Reading substitutions in a minibinder against a cysteine hydrolase

The target is a cysteine hydrolase from Clostridiaceae.

Target sequence: MRALLVLGSCKGFQKESFSGLKNNILVLIKKFTQAEEPVFILKETEDQNNYLKDIEFGNYVLYRKDIDAFFLSGLEKKLRIMGIREIVLCGEELDRSILFTAISGYDRGFRVLVVKDAVSSENYEKYGMDQECVNNTIFKMLTDGDINTVNTEEILNGYNEVSIENC

Starting binder: SRDEFFLELQTFVSVIISVFEQAIADAADDDDDDDDDEDVEEAKRLINIFKRFFARVKERYRRRQ

The predicted pose of the binder on its target:
Amino acid sequence: MRALLVLGSCKGFQKESFSGLKNNILVLIKKFTQAEEPVFILKETEDQNNYLKDIEFGNYVLYRKDIDAFFLSGLEKKLRIMGIREIVLCGEELDRSILFTAISGYDRGFRVLVVKDAVSSENYEKYGMDQECVNNTIFKMLTDGDINTVNTEEILNGYNEVSIENC
Amino acid sequence: SRDEFFLELQTFVSVIISVFEQAIADAADDDDDDDDDEDVEEAKRLINIFKRFFARVKERYRRRQ
């Protein structure tokens, strides 16, 4: 069994360029909910922006004090009690919470997927770095560490094909 | 491999910290500007976060050796 983990940050989706990201996250939540697969909303505070409030209904909400969502949060215990062996990550931020949580989840024995078109990143172009190069470096590093990356559409199509047609 | 992954992560963390350190240094060289204070504080916070996280990963990697 797998779970969707939606990671929020202290900045939230406050930047206007994240509208496509929000849509992908909403589509993922709908897919998991329809499949009766659990969705966890991981918040740093109750004061996170309104978009997290809109997606909390009917989902598990956990509070975390570290960018690594597993660190001292009770997340691992809850996932294990529910028999979850695979986690699918989306949200904020690829170079921080997503990266750190993906590594921690893998080290704890979970299969880890990162939805690369449903994650945000800090803007590294203000530091003179090509944003696509930074993001692709992270994705390659994750893949070299046996943490796969997928697009939203792969989640939508692969689950339906595996669970419905091959059973 | 995990060895390749660990070295790649170490390199990435070092590069990102260097980027934040350069941003702090650049702010110190450019006249005092109120806009830079928030960016400097954020960069300092992020350096500490990356260092602490990498120390945890390094310890787990060492234990598995």
């Amino acid at each position: 069994m797998r779970a969707l983990l939606v990671l929020g940050s202290c900045k939230g989706f406050q930047k206007e360029s994240f509208s496509g990201l929000k849509n992908n996250i909403l589509v993922l939540i709908k897919k998991f909910t329809q499949a009766e697969e659990p969705v966890f909303i991981l918040k740093e505070t109750e004061d996170q922006n309104n978009y997290l409030k809109d997606i909390e209904f009917g989902n598990y909400v956990l509070y975390r004090k570290d960018i690594d969502a597993f660190f001292l949060s009770g997340l691992e215990k809850k996932l294990r009690i529910m028999g979850i062996r695979e986690i699918v990550l989306c949200g904020e931020e690829l170079d921080r919470s997503i990266l750190f949580t993906a590594i921690s989840g893998y080290d704890r024995g979970f299969r880890v997927l990162v939805v690369k078109d449903a994650v945000s990143s800090e803007n590294y172009e203000k530091y003179g770095m090509d944003q696509e190069c930074v993001n692709n470096t992270i994705f390659k590093m994750l893949t070299d560490g046996d943490i796969n990356t997928v697009n939203t559409e792969e989640i939508l199509n692969g689950y339906n094909e595996v669970s419905i047609e091959n059973c | 491999s995990r060895d390749e992954f660990f070295l790649e992560l170490q390199t990435f963390v070092s590069v990102i910290i260097s980027v934040f350190e350069q941003a702090i240094a650049d702010a110190a060289d450019d006249d005092d500007d109120d806009d830079d204070d928030e960016d400097v504080e954020e960069a300092k916070r992020l350096i500490n976060i990356f260092k602490r996280f990498f120390a945890r990963v390094k310890e787990r990697y060492r234990r598995r050796q």

Every structure and binding outcome here is a computer prediction, not a measurement.

Q: By your best estimate, does E8S in the starting binder strengthen, weaken or preserve binding?

A: It weakens it, by this prediction. Glu8, on the binder's first helix, forms a salt bridge with target Lys140 and lies against Met141 and Asp144. Serine keeps only the Met141 contact. The bridge and longer reach seem worth the repulsion from Asp144, and Glu8 stays.

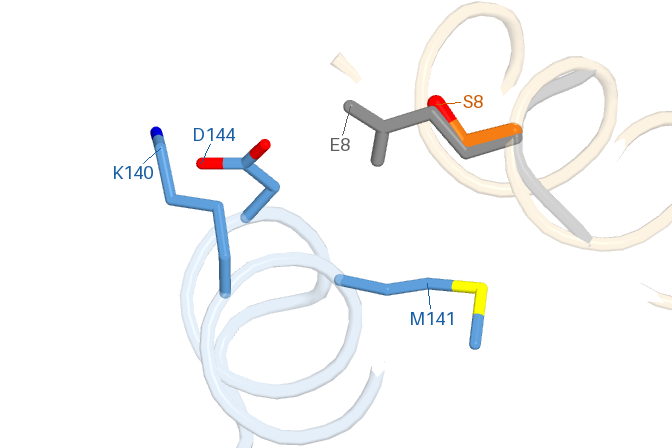
E8S beside target Lys140, Met141 and Asp144, with the old side chain gray, the new one orange and target residues blue. Only one of the repeated predictions is pictured each time, with dashes for its possible hydrogen bonds; some don't hold up in repeat predictions, and the text doesn't count them.

Q: Would F50Q be a step backward?

A: Yes, predicted binding worsens. Phe50, on the second helix, rests against target Phe100. Glutamine trades that for a hydrogen bond to the backbone of target Asp95, which apparently cannot repay the lost aromatic contact. The starting binder remains the current lead.

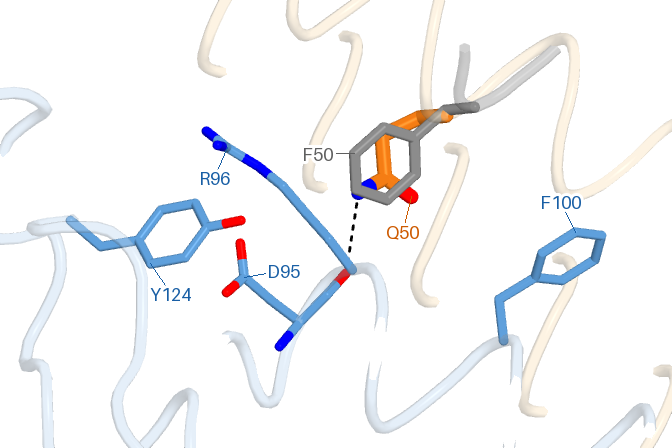
F50Q with target Asp95, Arg96, Phe100 and Tyr124.

Q: Choose one label for F20L: beneficial, detrimental or neutral.

A: Neutral, as modelled. Phe20, on the first helix, touches target Tyr124 and Tyr127, while the smaller leucine reaches only Tyr127. A ring seems dispensable here, but the variant is not adopted.

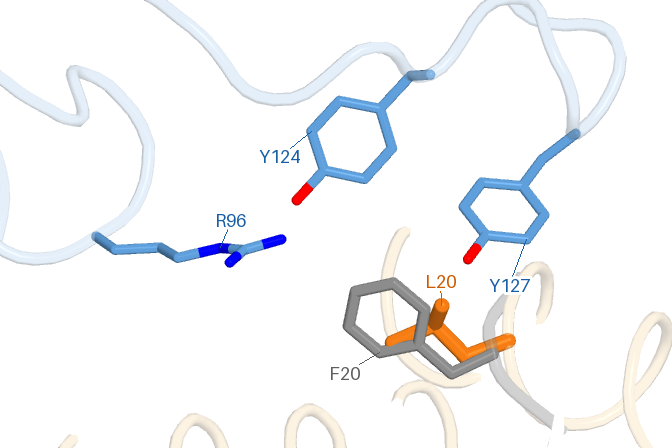
F20L with target Arg96, Tyr124 and Tyr127.

Q: Is combining R2K, F12L and I49L a good or bad idea?

A: A bad idea; predicted binding drops sharply. Lys2 loses arginine's salt bridge to target Asp107 and hydrogen bond to the Gly145 backbone. Leu12 keeps target Met141 but loses Leu99 and Ile138, and Leu49 keeps Ile67 but loses Phe100. Both binder helices give up nonpolar contact, so no single substitution can be blamed. None is kept.

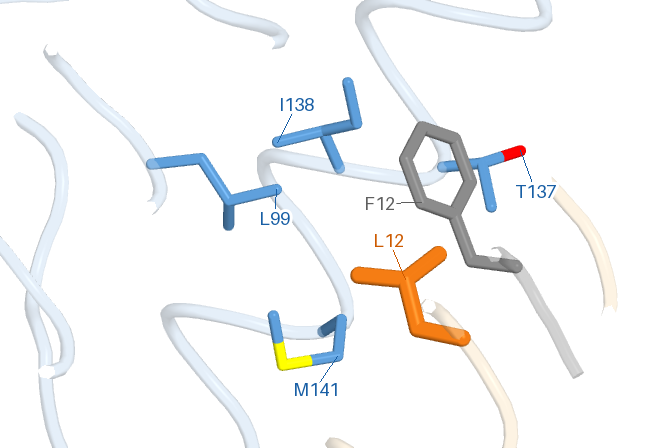
F12L with target Leu99, Thr137, Ile138 and Met141.

Q: What is your estimate for E42R: stronger, weaker or preserved binding?

A: Stronger, by this prediction. Glu42, on the second helix, pairs with target Lys11 and Arg96. Arginine pairs with Glu122 instead, despite sitting near the positive Arg96 and Lys126. Binder Leu46 also gains contact with Glu122, and Phe50 with Asp95, so the benefit may come partly from how the helix settles. This variant becomes the current lead.

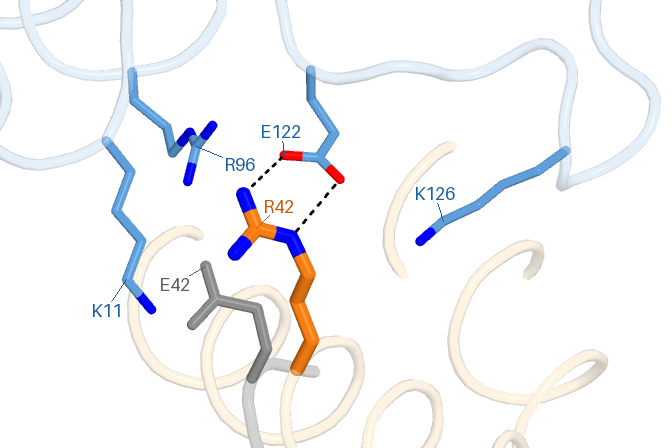
E42R with target Lys11, Arg96, Glu122 and Lys126.

Q: Would S1K, V19G and L46N together set the binder back?

A: Yes, binding is expected to worsen. Lys1 lacks serine's backbone hydrogen bond to target Asp144. Gly19 loses valine's contact with target Tyr127 and only grazes Met129. Asn46 hydrogen-bonds to target Arg96 but no longer nestles against it and Glu122 as leucine does. These losses plausibly add up, and the current lead stands.

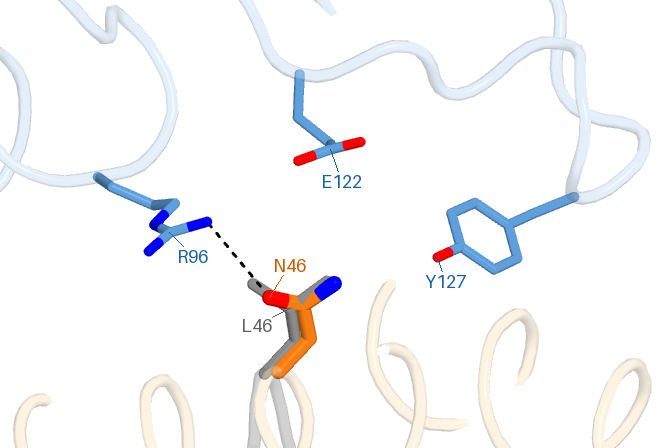
L46N with target Arg96, Glu122 and Tyr127.

Q: Which label fits S1R, A23S and R42K together: beneficial, detrimental or neutral?

A: Strongly detrimental, in the prediction. Arg1 loses the backbone hydrogen bond to target Asp144, yet Ser23 still touches Tyr127 and Lys42 still pairs with Glu122. Binder Leu46, Phe50 and Phe53 each lose contact with an acidic target residue, hinting that the second helix shifts. The contacts do not fully explain so large a drop. The variant is discarded.

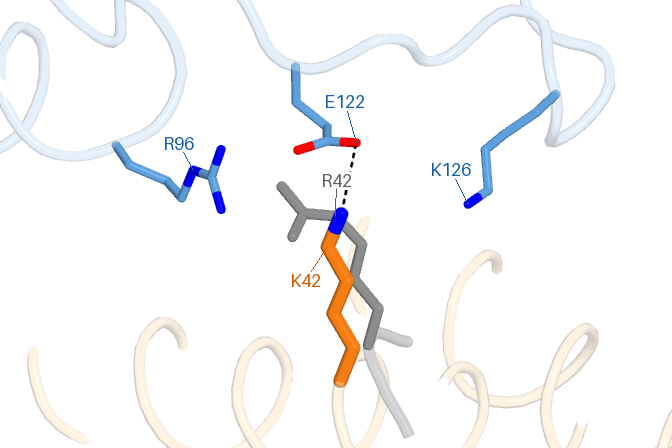
R42K with target Arg96, Glu122 and Lys126.

Q: F12M: good idea or bad idea for binding?

A: A bad idea; predicted binding falls steeply. Phe12, on the first helix, sits against target Val134, Ile138 and Met141. With methionine, the binder cannot be placed reliably, so its new contacts are unknown. This nonpolar patch may need a rigid, flat ring more than a flexible chain. Phe12 stays.

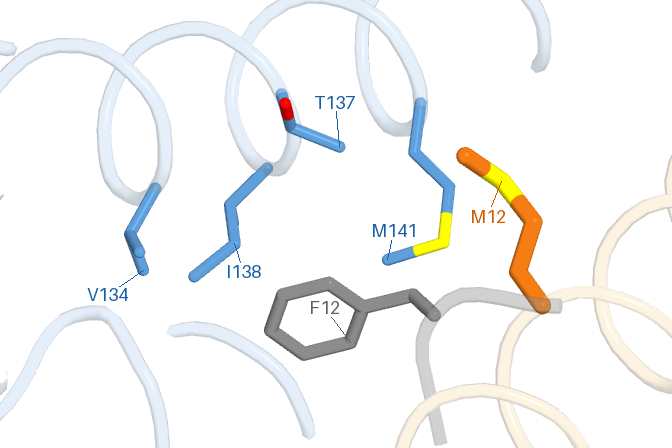
F12M with target Val134, Thr137, Ile138 and Met141.

Q: Would you estimate that R2K, F12W and F54M together strengthen, weaken or preserve binding?

A: They greatly weaken it, by this prediction. Lys2 loses the bridge to target Asp107, and Met54 loses a faint contact with Phe100. Trp12 keeps target Ile138 and Met141 but exchanges Val134 for Asp95, while binder Val57 parts from Phe100 and Ile103. Tryptophan may be too bulky, though it is not tested alone. All are dropped.

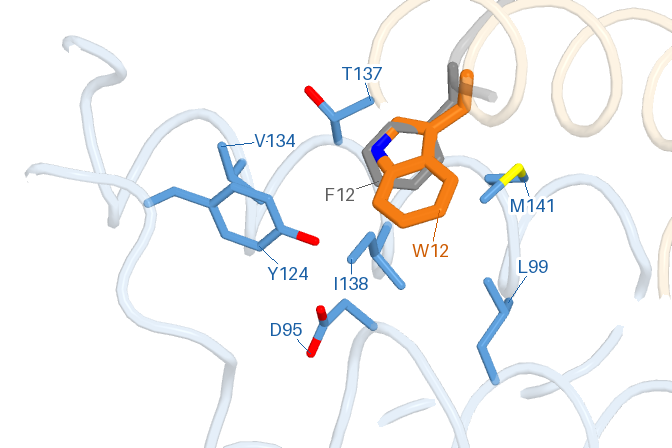
F12W with target Asp95, Leu99, Tyr124, Val134, Ile138 and Met141.

Q: Would F20L, F50Y and F53Q together be a step backward?

A: No, a predicted step forward. Tyr50 keeps a ring against target Phe100 and adds hydrogen bonds to Tyr124 and to Asp95, including its backbone. Gln53 preserves phenylalanine's contacts with target Ile67 and Phe100 while hydrogen-bonding to Asp66. Leu20 again gives up Tyr124. Since F20L alone is neutral, the gain probably comes from the other substitutions, which suit the polar rim around Phe100, but their shares are unknown. All three enter the current lead.

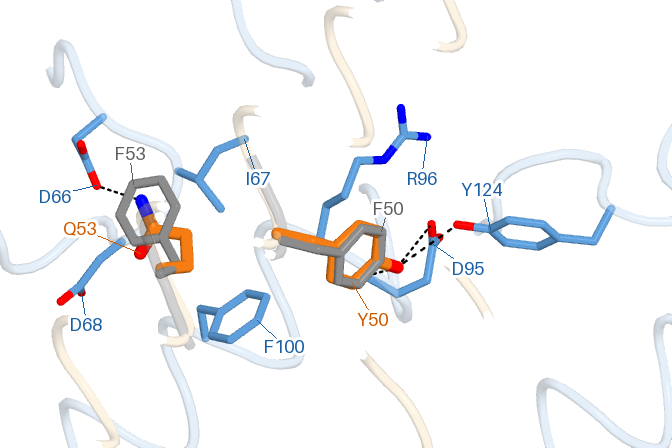
F53Q and F50Y with target Asp66, Ile67, Asp95, Phe100 and Tyr124.

Q: Pick a label for I16M, A23N and R42N together: beneficial, detrimental or neutral.

A: Neutral, as computed. Met16 touches target Tyr124 and Met129 just as isoleucine does. Asn23 adds a hydrogen bond to the target Tyr127 backbone. Asn42 also bonds to Tyr127, giving up the Glu122 bridge and Phe13 contact but escaping nearby positive charges. Gains and losses seem to cancel, and the current lead is unchanged.

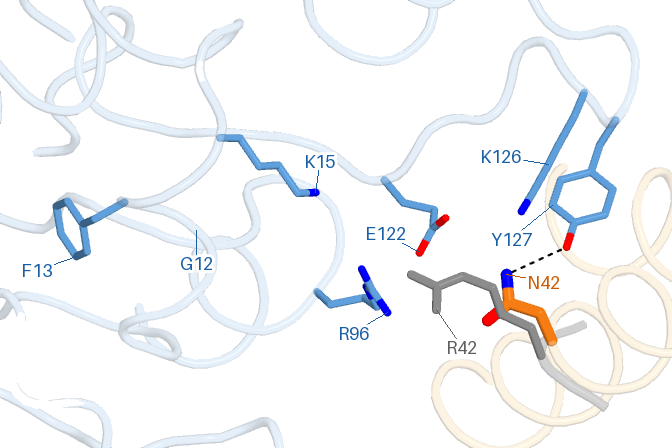
R42N with target Phe13, Lys15, Arg96, Glu122, Lys126 and Tyr127.

Q: R2Y, A28E and Q53E together: good idea or bad?

A: Neither, really; predicted binding holds steady. Tyr2 stays against target Tyr106 and replaces the Asp107 salt bridge with a hydrogen bond. Position 28 makes no lasting target contact either way. Glu53 keeps target Ile67 and Phe100 but faces Asp66 with a matching charge instead of a hydrogen bond. A new bridge from binder Arg52 to Asp66 may compensate. Nothing is carried forward.

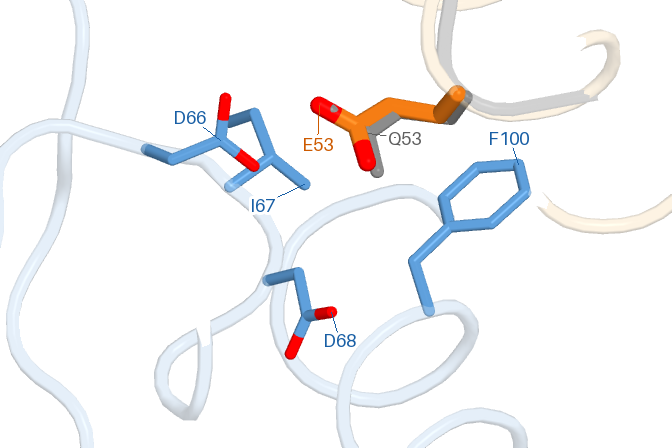
Q53E with target Asp66, Ile67, Asp68 and Phe100.

Q: What is your best estimate for L46T, Y50R and R60K together: stronger, weaker or preserved binding?

A: Weaker, by this prediction. Thr46 loses leucine's contacts with target Phe13, Arg96 and Glu122. Arg50 forms a salt bridge with Asp95 and still touches Phe100, but loses the hydrogen bond to Tyr124. Lys60 gives up the bridge to target Asp107 and sits near the positive Arg108. Any of these could contribute, and none is kept.

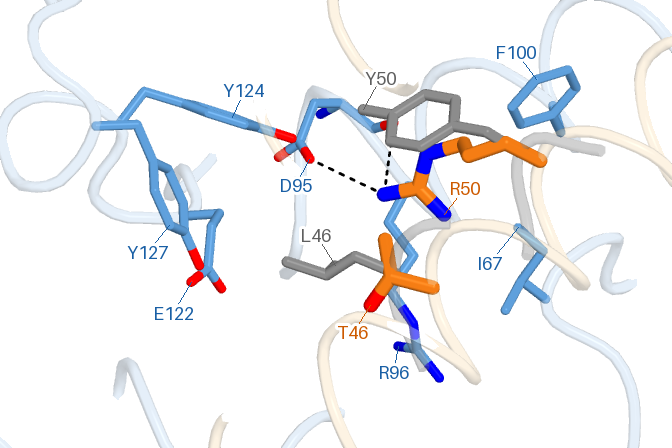
Y50R and L46T with target Asp95, Arg96, Phe100, Glu122 and Tyr124.

Q: Would R2M, F12Y and R45F together be a step backward?

A: No, the prediction is more like standing still. Met2 keeps target Tyr106 without the Asp107 bridge. Tyr12 retains Ile138 and Met141, though not Val134, consistent with this site preferring a phenylalanine-sized ring. Phe45 loses arginine's hold on target Phe13 and the Gly12 backbone, perhaps offset by new contacts from binder Asp39 and Ala43 to Tyr127. The current lead stays.

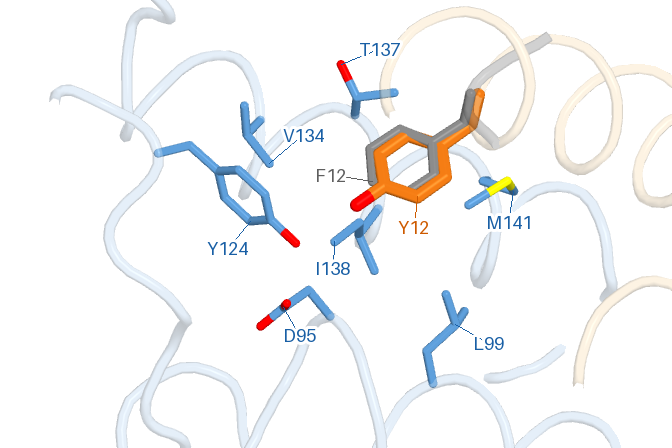
F12Y with target Leu99, Tyr124, Val134, Ile138 and Met141.

Q: Beneficial, detrimental or neutral: which describes R2Y, I16M and V19G together?

A: Neutral, as modelled. Tyr2 again hydrogen-bonds to target Asp107. Gly19 only brushes target Tyr127 and Met129, but Met16 extends to Val134 and binder Leu20 picks up Met129. These neighbours may cover for the missing valine. The variant is not adopted.

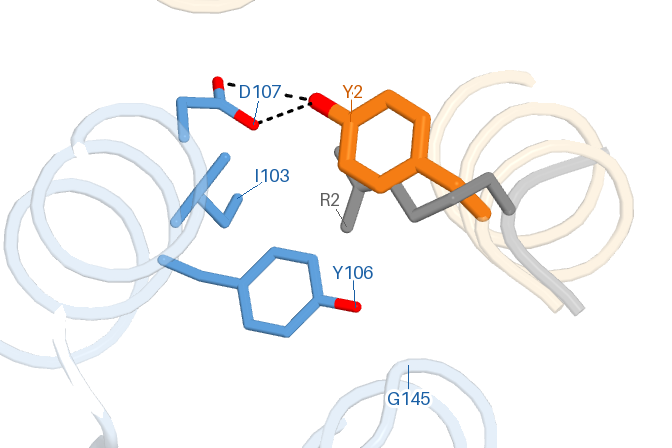
R2Y with target Ile103, Tyr106, Asp107 and Gly145.

Q: Is R2Y by itself a good or bad idea?

A: Neither; predicted binding barely moves. Like arginine, tyrosine lies against target Tyr106 and engages Asp107, using a hydrogen bond in place of the salt bridge. Positive charge therefore seems unnecessary at this position. Arg2 remains.

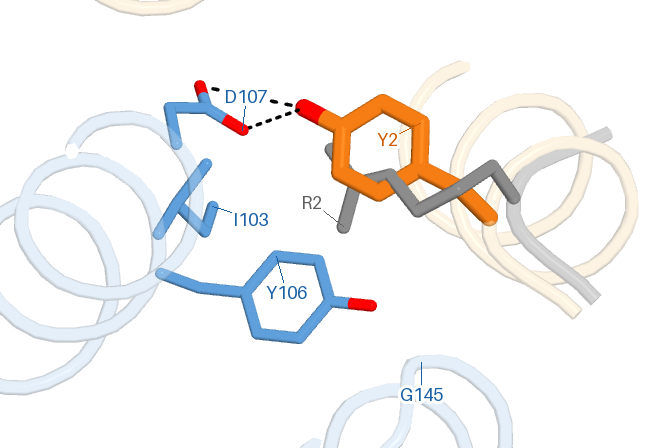
R2Y alone, with target Ile103, Tyr106, Asp107 and Gly145.

Q: By your estimate, do R42E, L46K and Q53S together strengthen, weaken or preserve binding?

A: They preserve it, by this prediction. Glu42 loses the bridge to target Glu122 and only skims Lys11. Lys46, a helical turn away, gives up leucine's snug contacts but takes over that bridge, which may explain why undoing E42R is tolerated. Ser53 keeps target Ile67 and Phe100 without the hydrogen bond to Asp66. The current lead is retained.

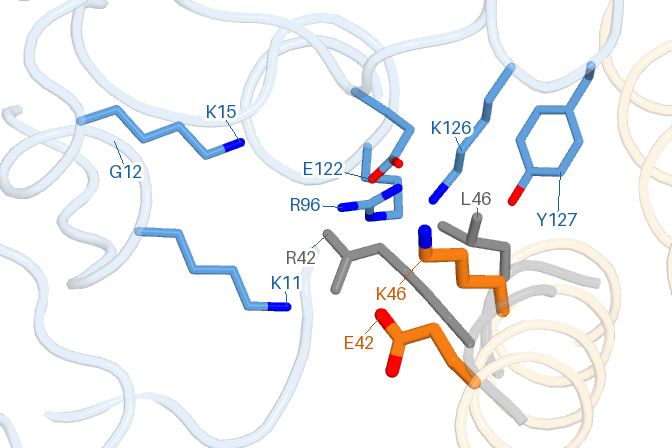
L46K and R42E with target Lys11, Arg96, Glu122 and Lys126.

The best design overall carries F20L, E42R, F50Y and F53Q. Its modelled interface is confident, and it is predicted to bind far better than the starting binder.

Final binder: SRDEFFLELQTFVSVIISVLEQAIADAADDDDDDDDDEDVERAKRLINIYKRQFARVKERYRRRQ

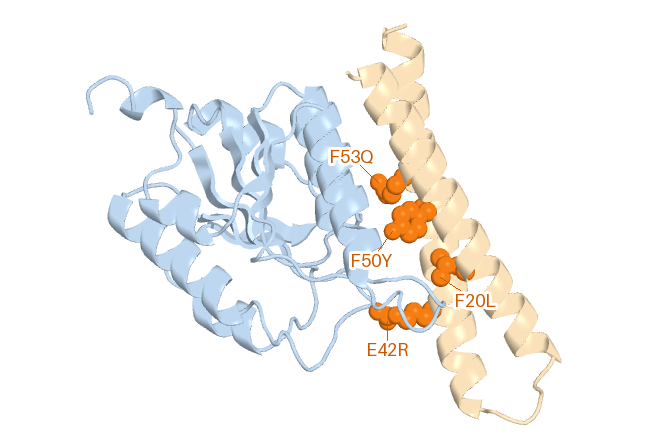
The final complex, with the target pale blue, the binder pale orange and side chains that differ from the start as orange spheres.

On the binder's first helix, the predictions favor phenylalanine at position 12 against target Val134, Ile138 and Met141, with tyrosine tolerated in combination. They also favor glutamate at position 8, facing target Lys140. Binder Phe5 and Leu9 cover target Ile103 and Met141, though neither is varied. Positions 2 and 20 are more forgiving, accepting tyrosine and leucine respectively.

On the second helix, they favor an aromatic ring at position 50 against target Phe100. The best design uses tyrosine there to reach Asp95 and Tyr124, alongside Gln53 bonding to Asp66. A positive side chain at position 42 or 46 can pair with target Glu122, although Asn42 manages without that bridge in one combination. The best design also keeps Arg56 at target Asp66, and Arg60 and Arg64 at Asp107.

The predictions argue against serine at position 8, methionine at 12 and glutamine at 50. Leucine or tryptophan at 12, lysine at 2, replacements for Ser1 and small polar residues at 46 appear only in combinations that fare worse, so they are suspects rather than proven causes. Overall, the modelled target favors nonpolar contact preserved at the centre, with hydrogen bonds added around its rim.